Student: The target is a helix-hairpin-helix DNA-binding motif class 1 domain-containing protein from Alteromonas lipolytica, and the binder is an antibody Fv.

Target: MTLAMLGGFSQASADSLTMTDEVKQVASTEALLNINTASLEQLMALPGIGKSKAAAIIQYREAQGPFTSIDDLINVKGIGHKMLAKLTGAIEAR

Starting design: VH: QVQLQESGPGLVAPSQSLSITCTVSGFSFKVYIDNWVRQPPGKGLEWLGMIRQNGGTTYNSALKSRLSISKDNSKSQVFLKMNSLHTDDTARYYCAREPSPNTDYWGQGTTVTVSS VL: DIVLTQSPASLSASVGETVTITCRASGNIDSRLAWYQQKQGKSPQLLVYYTDLLGDGVPSRFSGSGSGTQYSLKINSLQPDDFGSYYCQHFRGVYTFGGGTKLEIK

Here is the predicted structure of the unmutated complex.
Amino acid sequence: MTLAMLGGFSQASADSLTMTDEVKQVASTEALLNINTASLEQLMALPGIGKSKAAAIIQYREAQGPFTSIDDLINVKGIGHKMLAKLTGAIEAR
Amino acid sequence: QVQLQESGPGLVAPSQSLSITCTVSGFSFKVYIDNWVRQPPGKGLEWLGMIRQNGGTTYNSALKSRLSISKDNSKSQVFLKMNSLHTDDTARYYCAREPSPNTDYWGQGTTVTVSS
Amino acid sequence: DIVLTQSPASLSASVGETVTITCRASGNIDSRLAWYQQKQGKSPQLLVYYTDLLGDGVPSRFSGSGSGTQYSLKINSLQPDDFGSYYCQHFRGVYTFGGGTKLEIK
Repeated sequence: MTLAMLGGFSQASADSLTMTDEVKQVASTEALLNINTASLEQLMALPGIGKSKAAAIIQYREAQGPFTSIDDLINVKGIGHKMLAKLTGAIEAR
Repeated sequence: QVQLQESGPGLVAPSQSLSITCTVSGFSFKVYIDNWVRQPPGKGLEWLGMIRQNGGTTYNSALKSRLSISKDNSKSQVFLKMNSLHTDDTARYYCAREPSPNTDYWGQGTTVTVSS
Repeated sequence: DIVLTQSPASLSASVGETVTITCRASGNIDSRLAWYQQKQGKSPQLLVYYTDLLGDGVPSRFSGSGSGTQYSLKINSLQPDDFGSYYCQHFRGVYTFGGGTKLEIK
């Protein structure tokens, strides 16, 4: 099911990371956001990433397994090279 | 056009096992999750489990001991097996594929009746 | 596991009316809620995901809302084709459907 793409192990992470304001500021200043563990709200703090794109990132990592490189984001619906260039200084794939 | 088609046994005796095959055609996306859902006659939907593209599975906790989901990517097929059938396992069984959060594809379902 | 309680269980309405169906979760599901439509004799279809995002091809007269444990589906200007059953569904570890709401012609 569409929400089901958040399956399994990401559900437990969501319980521990339920808050948007703190995450949005972290993504913009110092620490890189790990796209393999980030919550929906943390991803939405990234430039150009709304709720739809954040959901797509989570679906991709649930379906394919963890990203091995931030470049793999090009495979996510709605993320092209221009968007990825904007994100490069803000994200990591660990 | 994307099509999912369930193929199952129709009638199965209690205590036996159920095997259903979902065959997917017309699908070109590399990213997806497959789900199994059932619906007893006149009742609501019940999620059974999923299989991710990498083969990882998650099951309905109440049914987990009786369920197995697997796939054969070379044949574009997903399989559901349920052991130790009861008469209340009688239902229409659906497979569904989800290539993105905003899109789903469902088979028409196949009816399985568990009866002596 | 999280239990979803839909209300009402059934609802009669006329074409052109606006209806609201609710879904209550037994614990916080953090907006991870979808709505599905099942027309009589047909397979389910996605309407709404992540509380308020419309599924592909879904008309804008459908809208979702909510947060925490309380969620709603609103259907504006009911069409004849909207009659059938509606299910909420969440995902947190495992997937769970609500019990359904049957929408009938008055």

How does it sit?

Tutor: All structures and binding effects here are computed, so they are plausible estimates, not measurements. Numbering is sequential along each chain.

The antibody lies along the target's helical stretch from K51 to Q64. At one end, light-chain Y50 and L53 pack against target K51, and light-chain D52 forms a salt bridge with it. Midway, heavy-chain P101 rests on target A55, A56 and Q59. At the other end, heavy-chain V31, I33 and Q53 meet target Y60, A63 and Q64, while heavy-chain R52 pairs with target E62.

Student: What does heavy-chain N102D+D104Q with light-chain R92K do?

Tutor: It is predicted to improve binding and becomes the reference. In CDR-H3, N102 only grazes target K77, whereas the negative D102 forms a salt bridge with it. The other two positions make no steady contact before or after. The pose shifts, and heavy-chain N54 gains a backbone hydrogen bond with target A63. The charge pair may contribute, but no change is isolated.

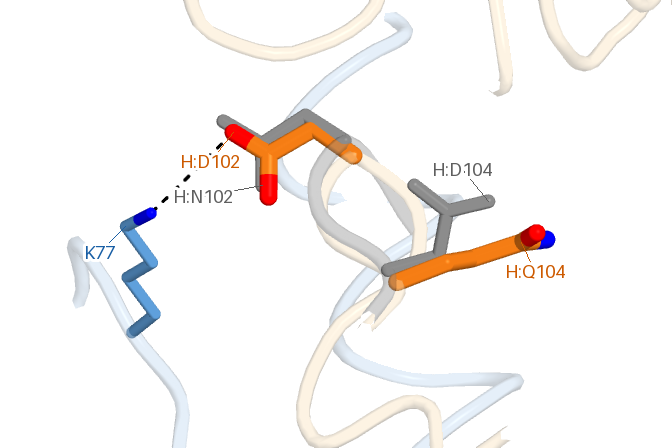
Heavy-chain N102D+D104Q near target K77, with old side chains gray, new ones orange and target residues blue. In every panel, a dashed line is a polar contact in that particular model; some don't hold up in repeat predictions, and the text doesn't count them.

Student: And heavy-chain E98Y?

Tutor: The calculation disfavors it. Tyrosine keeps this CDR-H3 position's backbone hydrogen bond to target Q59, but heavy-chain Q53 and N54 lose theirs to target A63. That loss may outweigh new light-chain contacts with target K51, S52 and E62.

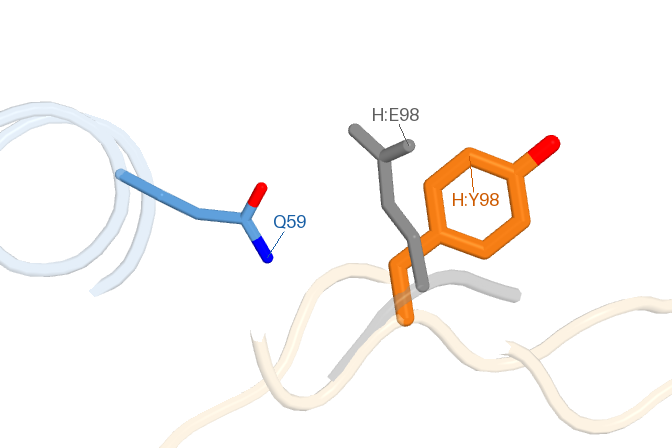
Heavy-chain E98Y beside target Q59.

Student: What about heavy-chain Q53W+N54A+P101E?

Tutor: This is expected to hurt. The pose shifts, and in CDR-H2, W53 packs on target Q64 instead of bonding to A63's backbone. A54 keeps its backbone bond but loses the Q64 packing. E101 covers the same patch as proline, where a charge may suit the target's alanines poorly, though the blame cannot be divided.

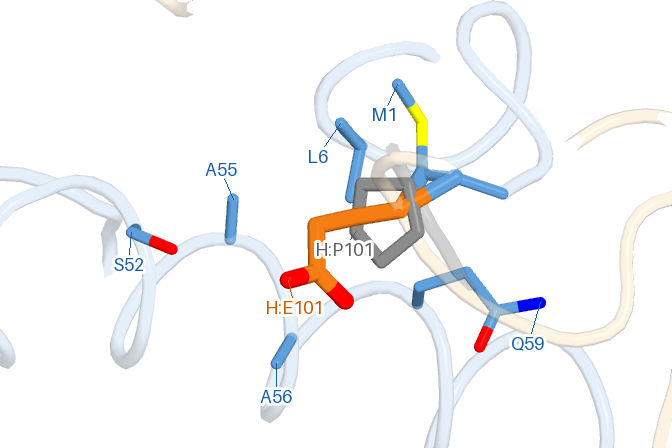
Heavy-chain P101E near target A55, A56 and Q59, with the old binder laid onto the new pose.

Student: How does light-chain Y49M+Y50R+L53N fare?

Tutor: It is predicted to weaken binding greatly, and no reliable pose emerges. In the reference, Y50 of CDR-L2 packs on target L40 and A55 and makes a backbone hydrogen bond to K51. L53 packs on that lysine, and Y49 brushes the helix. Replacing an aromatic ring with a positive charge near K51 is one plausible cause.

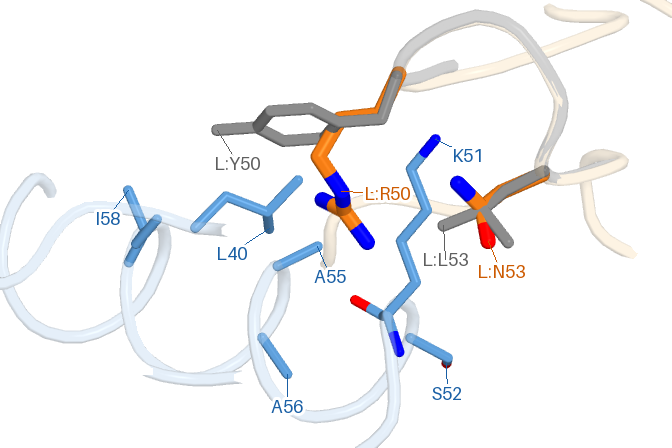
Light-chain Y50R+L53N near target L40, K51 and A55, with the variant laid onto the earlier pose.

Student: Heavy-chain I33H?

Tutor: Binding is predicted to weaken. Isoleucine in CDR-H1 packs on target A63, while histidine merely brushes Q59. Alanine's methyl group probably prefers a nonpolar partner to a polar ring.

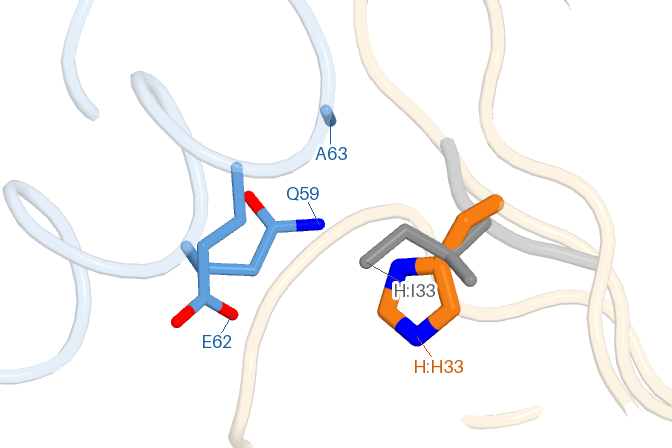
Heavy-chain I33H near target Q59, E62 and A63.

Student: What happens with light-chain Y49L?

Tutor: It is disfavored by the calculation. This framework tyrosine lightly touches target S52 and A55. Leucine makes no steady contact and the pose shifts, so the ring may help seat the neighboring loop.

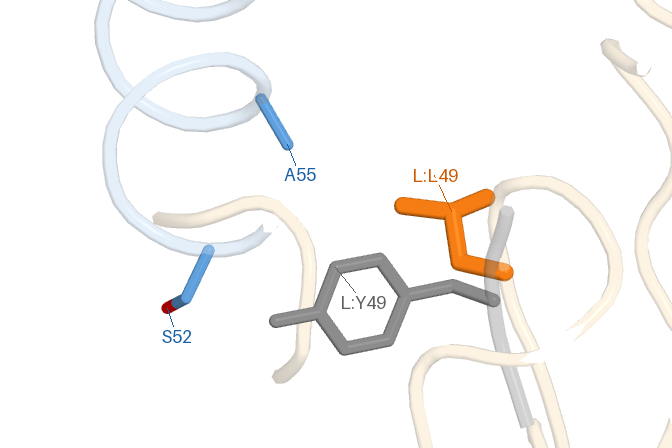
Light-chain Y49L near target S52 and A55.

Student: And light-chain D52Q?

Tutor: That change is predicted to impair binding. Aspartate forms a salt bridge with target K51, which glutamine hardly touches. Losing a close polar partner for the lysine is the likely cost.

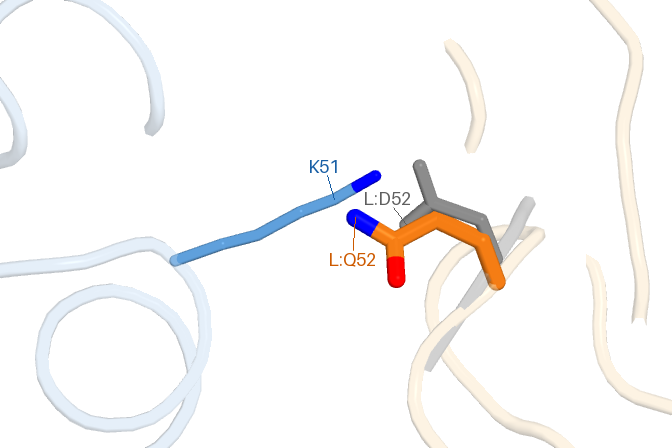
Light-chain D52Q beside target K51.

Student: What about heavy-chain Y32H with light-chain Y50G+L53Y?

Tutor: It is expected to hurt badly, and the placement becomes uncertain. Heavy-chain Y32 only skims target Q59 and A63 in the reference. Glycine, however, removes the ring that covers target L40 and A55, and a bulkier residue replaces the leucine against K51. The missing ring is a suspect, though untested alone.

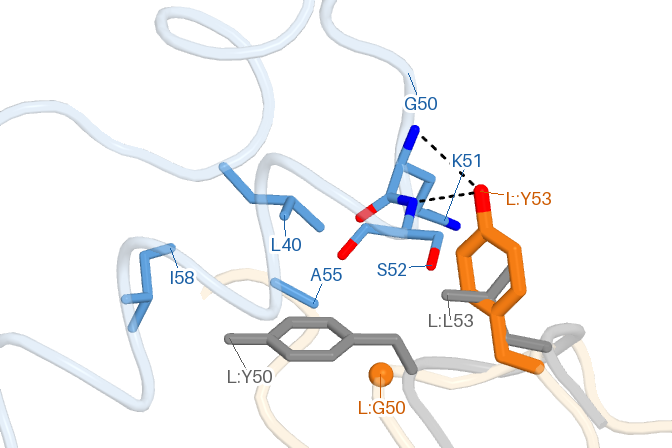
Light-chain Y50G+L53Y near target L40, K51, S52 and A55.

Student: Light-chain L53G by itself?

Tutor: Predicted binding is about the same, so the reference stays. Glycine gives up most of the packing on target K51, and heavy-chain Q53 loses its backbone bond to A63. New heavy-chain packing on target Q59 and K77 may compensate. The leucine appears dispensable.

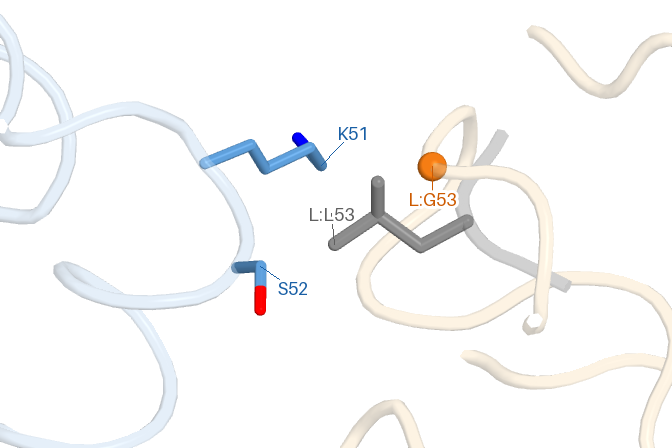
Light-chain L53G near target K51 and S52.

Student: How about heavy-chain Y32L+E98D+D102Y?

Tutor: The calculation strongly disfavors it and finds no dependable pose. Tyrosine removes the charge that pairs with target K77, aspartate shortens the residue bonded to Q59, and leucine replaces a ring near Q59 and A63. Their separate effects are unknown.

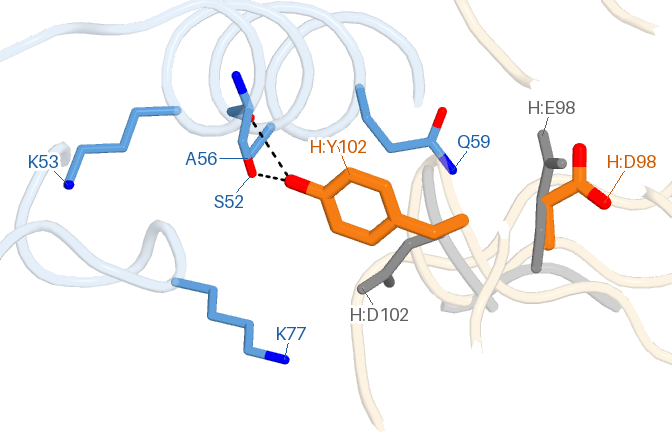
Heavy-chain D102Y+E98D near target A56, Q59 and K77.

Student: And heavy-chain F29E?

Tutor: It is predicted to strengthen binding, and the reference now carries it too. Neither residue at this CDR-H1 position makes steady contact with the target, so the contacts do not explain the gain.

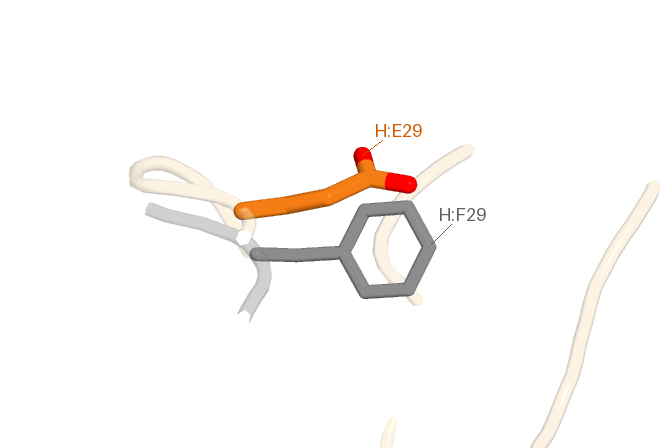
Heavy-chain F29E, with no target residue close enough to be drawn.

Student: What does heavy-chain R52V+P99N with light-chain L53Q do?

Tutor: It is predicted to impair binding severely, leaving no trustworthy pose. Heavy-chain R52 packs on target E62 and A63 and forms a salt bridge with E62, and valine lacks both its reach and its charge. That may matter more than replacing P99, which just grazes target Q59, or the leucine against K51.

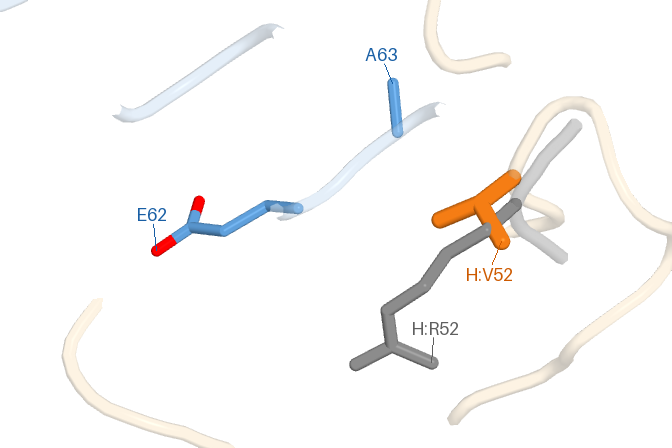
Heavy-chain R52V near target E62 and A63.

Student: Heavy-chain E98Q?

Tutor: This is expected to hurt. The backbone hydrogen bond to target Q59 survives, but the pose shifts. Glutamine is nearly glutamate's shape, so the charge may help position the loop, although the contacts do not show how.

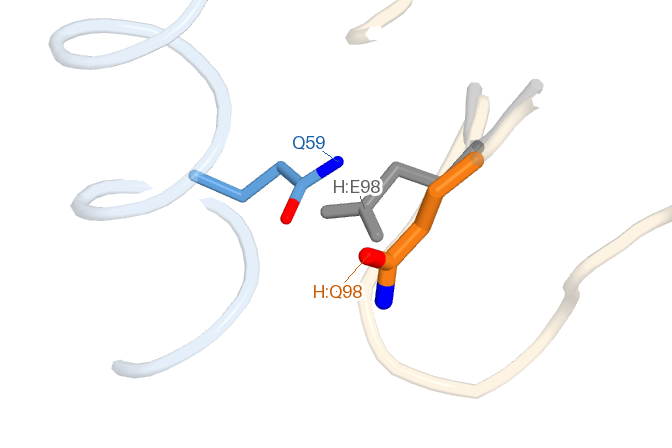
Heavy-chain E98Q beside target Q59.

Student: What about heavy-chain R52W?

Tutor: Binding is predicted to weaken sharply. Tryptophan leaves target E62 and packs on Q59, Y60, A63 and Q64. The pose shifts, costing heavy-chain N54 and E98 their backbone bonds and V31 its packing on target Q64. The bulky ring seems to gain contact by displacing its neighbors.

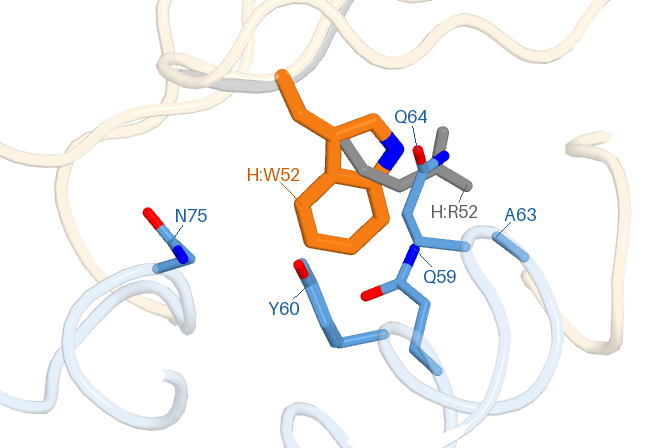
Heavy-chain R52W near target Q59, Y60, A63 and Q64, with the old binder laid onto the new pose.

Student: And light-chain T51I?

Tutor: It is favored by the calculation and joins the reference. This CDR-L2 position has no steady target contact either way. Elsewhere, heavy-chain R52 loses its salt bridge with target E62, and light-chain R32 comes near the similarly charged target R61. Neither explains the gain.

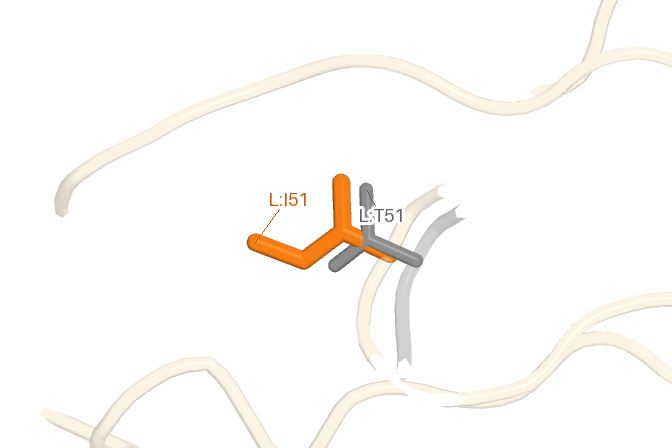
Light-chain T51I, with no target residue near enough to be shown.

Student: How does light-chain D52N fare?

Tutor: It leaves predicted binding essentially unchanged, and the reference keeps aspartate. A hydrogen bond to target K51 replaces the salt bridge. Set beside D52Q, this suggests that a short polar side chain matters more than charge.

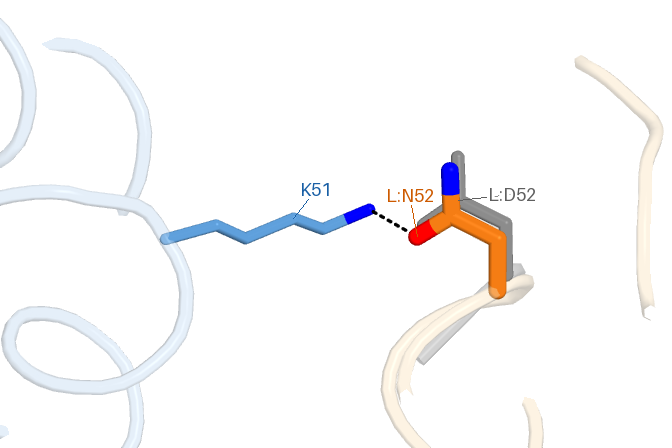
Light-chain D52N beside target K51.

Student: What about heavy-chain Y32N+E98R with light-chain D52Q?

Tutor: The calculation disfavors it heavily. N32 still skims target A63, R98 keeps the backbone bond to Q59, and Q52 here hydrogen-bonds to K51. Heavy-chain K30 and V31 gain contacts, but P101 loses target A56. Reversing the charge at position 98 may contribute, and D52Q is already disfavored alone.

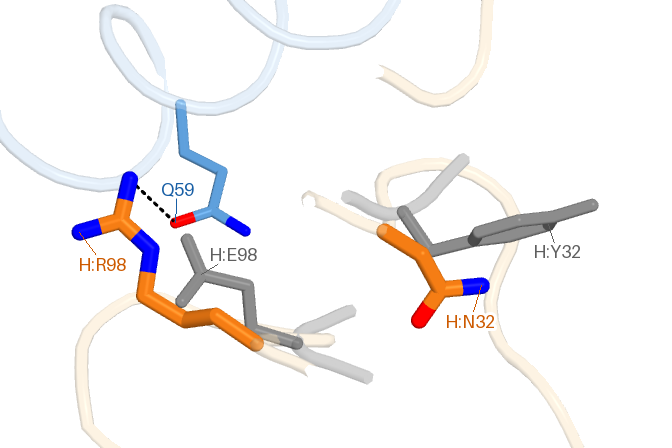
Heavy-chain E98R+Y32N near target Q59.

Student: Which design comes out best?

Tutor: The one carrying heavy-chain F29E+N102D+D104Q and light-chain T51I+R92K. It is predicted to bind far better than the start, with a confidently modelled interface.

Final design: VH: QVQLQESGPGLVAPSQSLSITCTVSGFSEKVYIDNWVRQPPGKGLEWLGMIRQNGGTTYNSALKSRLSISKDNSKSQVFLKMNSLHTDDTARYYCAREPSPDTQYWGQGTTVTVSS VL: DIVLTQSPASLSASVGETVTITCRASGNIDSRLAWYQQKQGKSPQLLVYYIDLLGDGVPSRFSGSGSGTQYSLKINSLQPDDFGSYYCQHFKGVYTFGGGTKLEIK

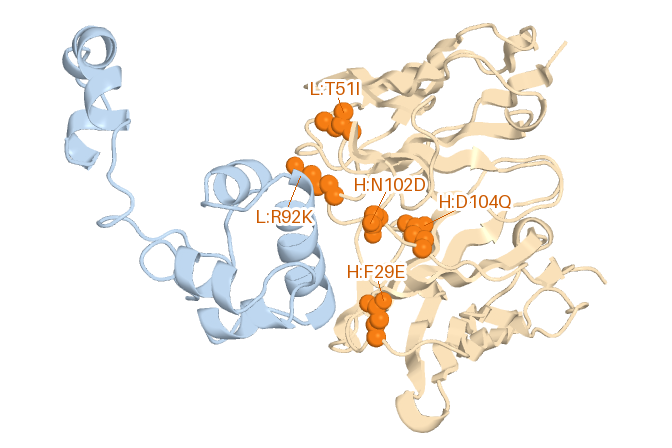
The whole final complex, with the target pale blue, the binder pale orange and side chains that differ from the start as orange spheres.

Student: So what does this target want from a binder?

Tutor: The predictions favor nonpolar packing along its helix, with polar contacts at both ends. Near target L40, K51 and A55, they favor aromatic light-chain Y49 and Y50, and a short aspartate or asparagine at light-chain 52. Light-chain L53 is more expendable.

Midway, the preferred designs keep compact heavy-chain P101 on target A55, A56 and Q59, and glutamate at heavy-chain 98. Around target Y60 to Q64, they keep nonpolar heavy-chain V31 and I33, the backbone bonds of Q53 and N54, and a long, polar R52. That arginine ends up packing on target E62 and A63 and bonding to E62's backbone. Neither its salt bridge nor that of heavy-chain D102 appears among the final contacts, so charge pairs alone are a poor guide.

The calculations argue against bulky rings at heavy-chain 52 or 98, histidine at heavy-chain 33, glutamine at heavy-chain 98 or light-chain 52, and replacing the light-chain tyrosines. They also reward heavy-chain E29 and light-chain I51, so positions without steady target contact deserve attention too.